# Substitutions in an antibody Fv against a DUF1828 domain-containing protein

Target, a DUF1828 domain-containing protein from Companilactobacillus sp.: MDNKEYFTFPFEVGPLNGVKLRSISDSGMTYISDEGKVVSKLVVSGISPTKIEECAAKFGVTFADQILSIKVNNSELKMGKDKILQTILILATSR

Starting Fv, numbered sequentially along each chain (H: and L: mark its residues; unprefixed residues are the target's): VH: EVQLVESGGGVVQPGGSLRLSCVASGFTFSKTRMNWVRQAPGKGLEWVAFVESDGIIQYYAESVRGRFTISRDDSKNTVFLQMDSLRPEDTAIYYCAKDRVLITPSGRVSYLEHWGQGTLVTVSS VL: QSALTQPASVSGSPGQSITISCTGTTSDDGELDFISWYQQHPGKAPKAIIFDVSKRPSGISNRFSGSKFGNTASLTISGLQAEDEADYYCAADTGLLQWLFGGGTKVTVL

All structures and outcomes here were computed rather than measured.

## H:R33M, H:T104M and L:G95K

The variant carrying H:R33M, H:T104M and L:G95K showed poorer predicted binding. In CDR-H1, H:Arg33 had made a backbone hydrogen bond with Asp65, a target loop residue. Methionine kept the packing there but lost that bond, along with the charge that complemented the aspartate. H:Met104 and L:Lys95 only grazed the target. The starting design remained the incumbent.

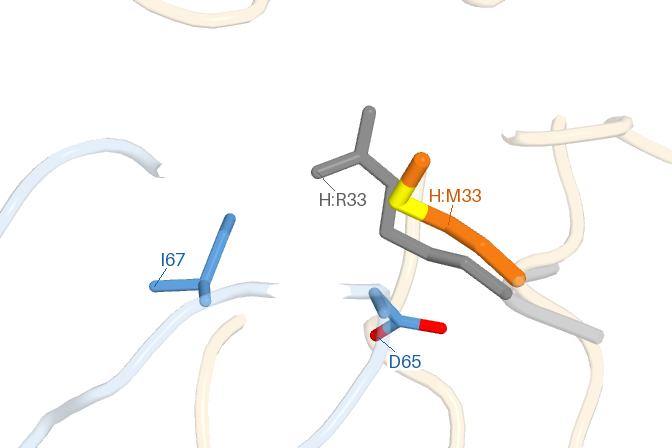
H:R33M beside Asp65 and Ile67, with the old side chain gray, the new one orange and target residues blue. Dashes in these pictures mark polar contacts in a single prediction; some don't hold up in repeat predictions, and the text doesn't count them.

## H:Q58D and H:Y59R

Upon H:Q58D and H:Y59R, the complex was predicted to form more readily. These CDR-H2 positions had scarcely engaged the target. Now H:Asp58 formed a salt bridge with Lys71, while H:Arg59 formed one with Asp26 and packed against Tyr31. Matching the charges on the target's strands probably helped, and this candidate became the incumbent.

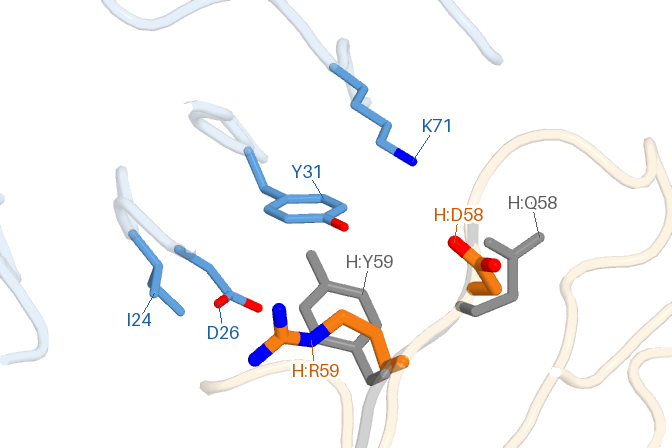
H:Y59R and H:Q58D with Ile24, Asp26, Tyr31 and Lys71.

## H:R59Y, L:G95Y and L:L97Q

The combination of H:R59Y, L:G95Y and L:L97Q was worth a look, because it greatly impaired predicted binding. In CDR-L3, L:Tyr95 gained packing against Glu35 and Lys37, and L:Gln97 hydrogen-bonded to Lys4. But restoring tyrosine at H:59 surrendered the Asp26 salt bridge, and L:Asp28 lost its own with Arg22. Those losses may have outweighed the gains. The incumbent stayed.

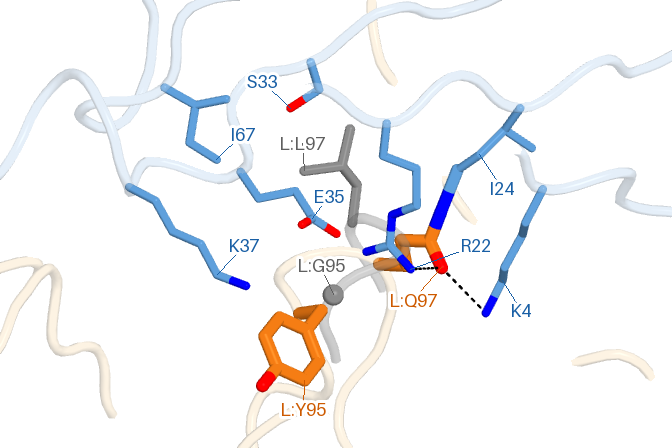
L:L97Q and L:G95Y with Lys4, Arg22, Ile24, Ser33, Glu35, Lys37 and Ile67.

## H:E52S, L:G95Y and L:L97Q

Once H:E52S, L:G95Y and L:L97Q were introduced, the binder was predicted to hold the target more tightly. Here the same light-chain pair came with H:Arg59 intact. L:Tyr95 lay against Glu35, and L:Gln97 hydrogen-bonded to Arg22 and packed on Ile24, where glycine and leucine had made little contact. In CDR-H2, serine removed a negative charge close to Asp65, plausibly easing repulsion. All three substitutions entered the new incumbent.

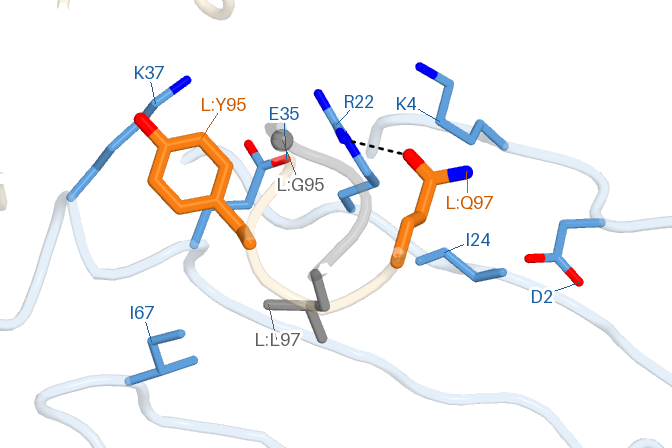
L:L97Q and L:G95Y with Asp2, Lys4, Arg22, Ile24, Glu35, Lys37 and Ile67.

## H:R33Y and H:D58E

The H:R33Y and H:D58E variant showed far poorer predicted binding. It could not be placed reliably on the target, so its contacts were unknown. H:Asp58 by now only brushed Tyr31 and Lys71, making the loss of H:Arg33 at Asp65 the likelier cause. Neither substitution was kept.

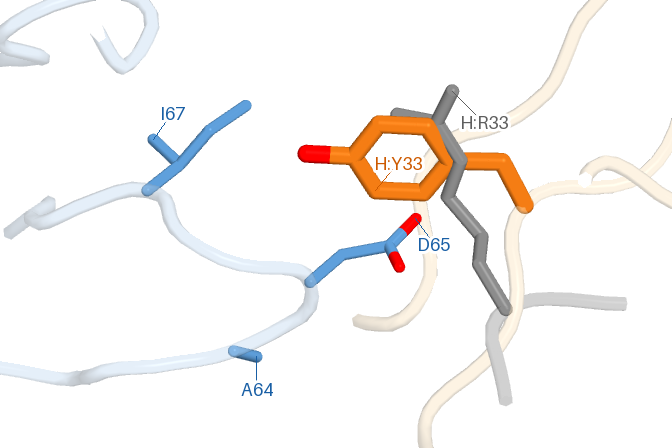
H:R33Y with Ala64, Asp65 and Ile67.

## H:S53N and L:L96S

Upon H:S53N and L:L96S, the modelled complex formed much less readily. In CDR-H2, asparagine kept the backbone hydrogen bond to Asp65 but lost the one from serine's hydroxyl. In CDR-L3, the small L:Ser96 gave up leucine's packing against Ser33. The H:Arg59 bridge to Asp26 also disappeared. Either substitution could have been responsible, and the incumbent stood.

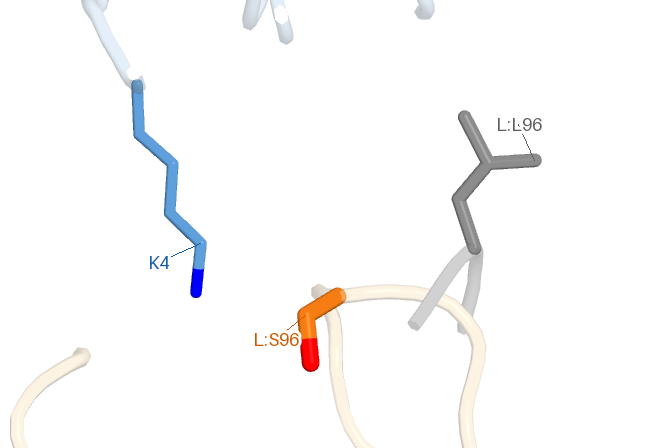
L:L96S with Lys4, the old binder superimposed on the new pose.

## H:D54N and L:L96K

The pair H:D54N and L:L96K merited a look, because it impaired predicted binding. H:Asn54 rested against Ala64 just as aspartate had. L:Lys96, however, left Ser33 and brought a positive charge near Lys4 and Arg22, while the H:Arg59 bridge to Asp26 was lost. The lysine seemed the likelier problem, and both substitutions were dropped.

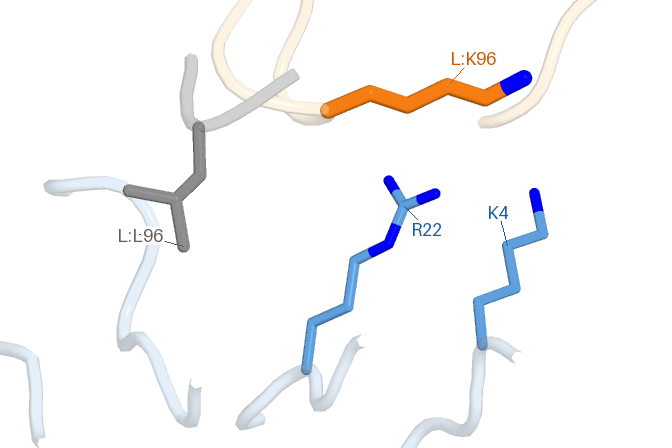
L:L96K with Lys4 and Arg22, the old binder superimposed on the new pose.

## H:S52Q, L:D28G and L:L96Y

With H:S52Q, L:D28G and L:L96Y in place, the binder was expected to bind far more loosely. H:Gln52 gained packing against Asp65, and L:Tyr96 traded Ser33 for Lys4 and Arg22. But glycine in CDR-L1 erased L:Asp28's hydrogen bond to Tyr6 and salt bridge to Arg22, and L:Gln97 lost its hold on Arg22 and Ile24. The new packing apparently could not compensate, and the incumbent remained.

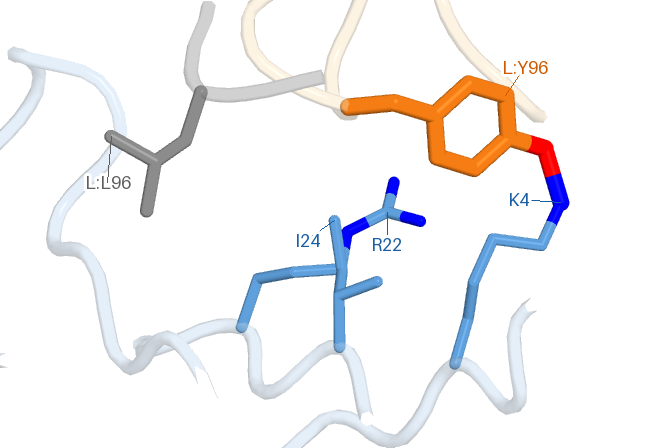
L:L96Y with Lys4, Arg22 and Ile24, the old binder superimposed on the new pose.

## H:R33T and L:D28E

The H:R33T and L:D28E variant showed poorer predicted binding. Threonine still hydrogen-bonded to Asp65, but lacked arginine's packing and charge. L:Glu28 preserved aspartate's charge yet made no lasting contact with Tyr6 or Arg22, suggesting that side-chain length mattered too. The candidate was set aside.

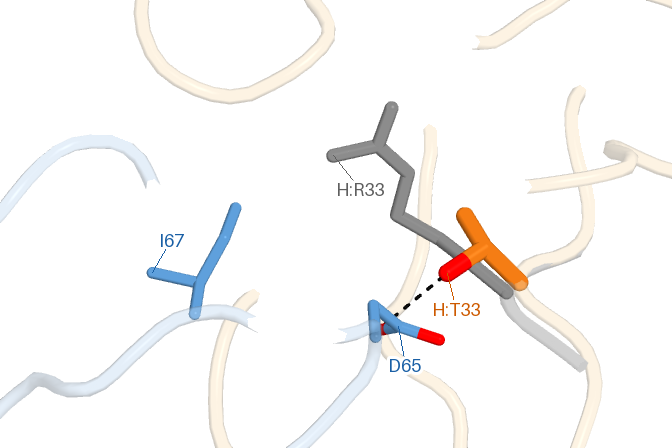
H:R33T with Asp65 and Ile67.

## H:R33H

Upon H:R33H alone, the complex was predicted to form far less readily, and no dependable binding arrangement emerged. This isolated the position. Histidine is shorter than arginine and mostly neutral, so it probably could not replace it against Asp65, a reading consistent with the methionine, tyrosine and threonine candidates. H:Arg33 stayed.

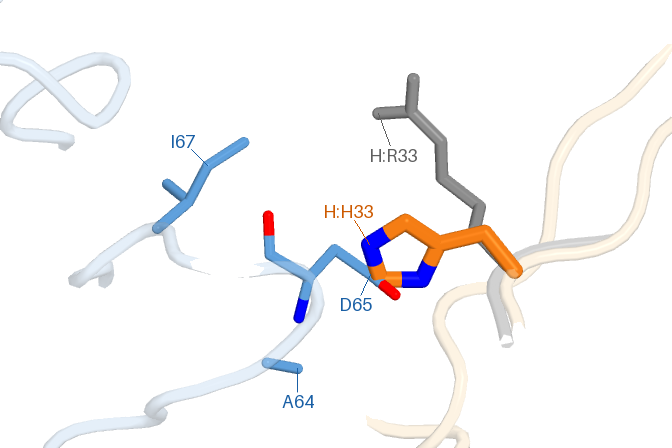
H:R33H with Ala64, Asp65 and Ile67, the variant superimposed on the earlier design's pose.

## H:S53P, H:I57F and H:I103V

The set H:S53P, H:I57F and H:I103V deserved a look, because it sharply impaired predicted binding. H:Phe57 still met Tyr31, and in CDR-H3, H:Val103 kept isoleucine's contacts with Ser40, Val43 and Gln66. Proline, having neither a hydroxyl nor a backbone NH, lost serine's hydrogen bonds to Asp65, and H:Arg33 let go of that residue too. That made proline the leading suspect. The incumbent was retained.

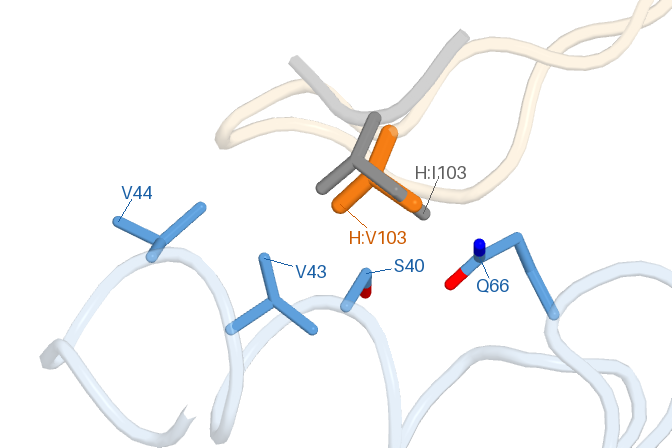
H:I103V with Ser40, Val43, Val44 and Gln66.

## L:Q97R

Once L:Q97R was introduced, the binder was predicted to bind more tightly. Arginine gave up glutamine's hydrogen bond to Arg22, kept the packing against Ile24 and reached Asp2 to form a salt bridge. Neighbouring L:Leu96 gained contact with Ile67. These gains apparently outweighed the like charges of nearby Lys4 and Arg22, and this candidate became the incumbent.

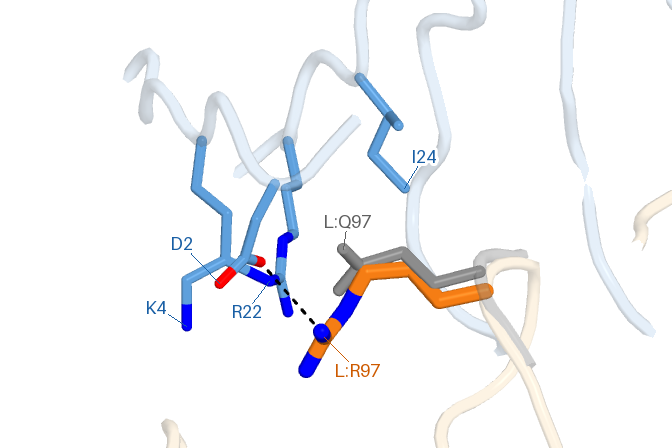
L:Q97R with Asp2, Lys4, Arg22 and Ile24.

## L:L96R

The L:L96R variant showed much poorer predicted binding. Arginine still touched Ile67 but lost Ser33, and the H:Arg59 bridge to Asp26 broke, as it had in the serine and lysine candidates. Leucine's compact, nonpolar shape may have helped seat the whole Fv, and it was kept.

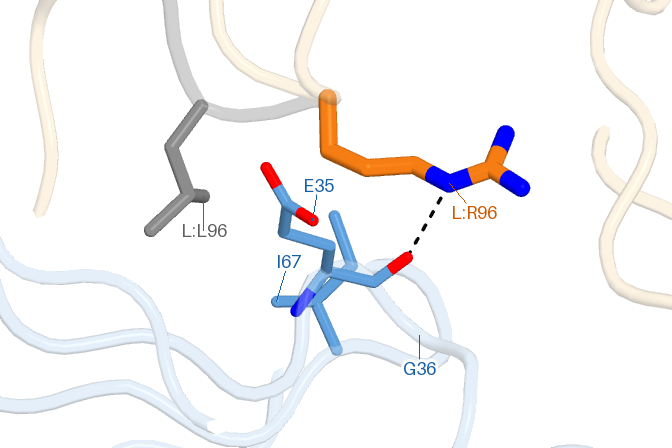
L:L96R with Glu35, Gly36 and Ile67, the old binder superimposed on the new pose.

## H:R108H and L:Y95M

Upon H:R108H and L:Y95M, the modelled complex formed far less readily, with no trustworthy placement on the target. In CDR-H3, H:Arg108 had lain along Gly36, Gln66 and Ile67 and hydrogen-bonded to the Asp65 backbone. Histidine probably lacked that reach, although removing L:Tyr95 from Glu35 may also have contributed. The incumbent held.

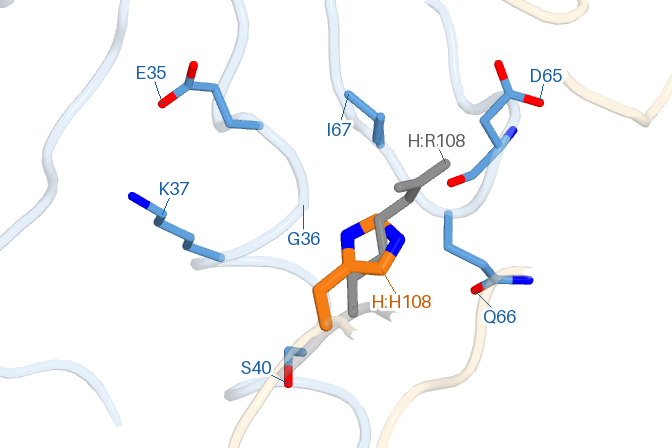
H:R108H with Glu35, Gly36, Lys37, Ser40, Asp65, Gln66 and Ile67.

## H:I103T and L:L96Y

The pair H:I103T and L:L96Y was worth a look, because it severely impaired predicted binding. The smaller, more polar threonine still met Ser40 and Val43 on the target's helix but lost Gln66. L:Tyr96 kept Ile67 but lost Ser33. These modest contact changes did not fully explain so large a drop, and neither substitution was carried forward.

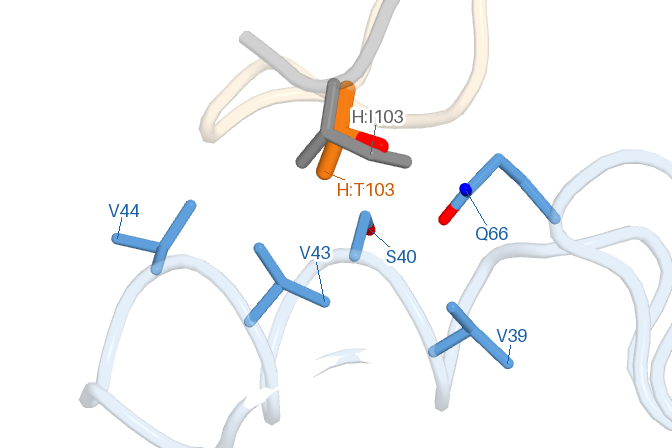
H:I103T with Val39, Ser40, Val43, Val44 and Gln66.

## The final design and the target's preferences

The best design was the L:Q97R candidate: VH: EVQLVESGGGVVQPGGSLRLSCVASGFTFSKTRMNWVRQAPGKGLEWVAFVSSDGIIDRYAESVRGRFTISRDDSKNTVFLQMDSLRPEDTAIYYCAKDRVLITPSGRVSYLEHWGQGTLVTVSS VL: QSALTQPASVSGSPGQSITISCTGTTSDDGELDFISWYQQHPGKAPKAIIFDVSKRPSGISNRFSGSKFGNTASLTISGLQAEDEADYYCAADTYLRQWLFGGGTKVTVL

It differed from the start by H:E52S, H:Q58D, H:Y59R, L:G95Y and L:L97R. Its predicted binding was far better, and its interface was modelled with confidence.

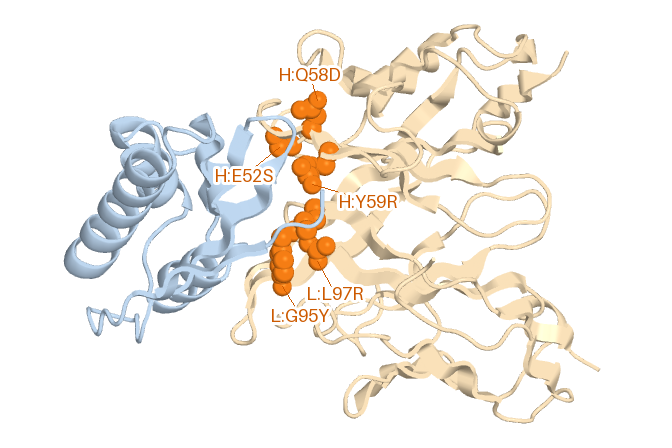
The final complex, with the target pale blue, the binder pale orange and side chains that differ from the start as orange spheres.

The predictions favored surrounding the Asp65 loop with arginines at H:33 and H:108, a small hydrogen-bond donor at H:53 and, tentatively, no acid at H:52. They also favored arginines facing the target's other aspartates: H:Arg59 and framework H:Arg65 at Asp26, and L:Arg97 at Asp2. Acidic CDR-L1 residues complemented the basic strands, with L:Asp28 finally pairing with Lys4, L:Asp29 with Lys20 and L:Glu31 with Arg22.

For packing, the favored design placed L:Leu96 against Ser33 and Ile67, H:Ile103 against Ser40, Val43 and Gln66, H:Ile57 against Tyr31 and L:Tyr95 against Glu35.

The clearest things to avoid, each tested alone, were histidine at H:33 and arginine at L:96. Every candidate that replaced H:Ser53, H:Arg59, H:Ile103, H:Arg108 or L:Asp28 also had weaker predicted binding, though always alongside other substitutions.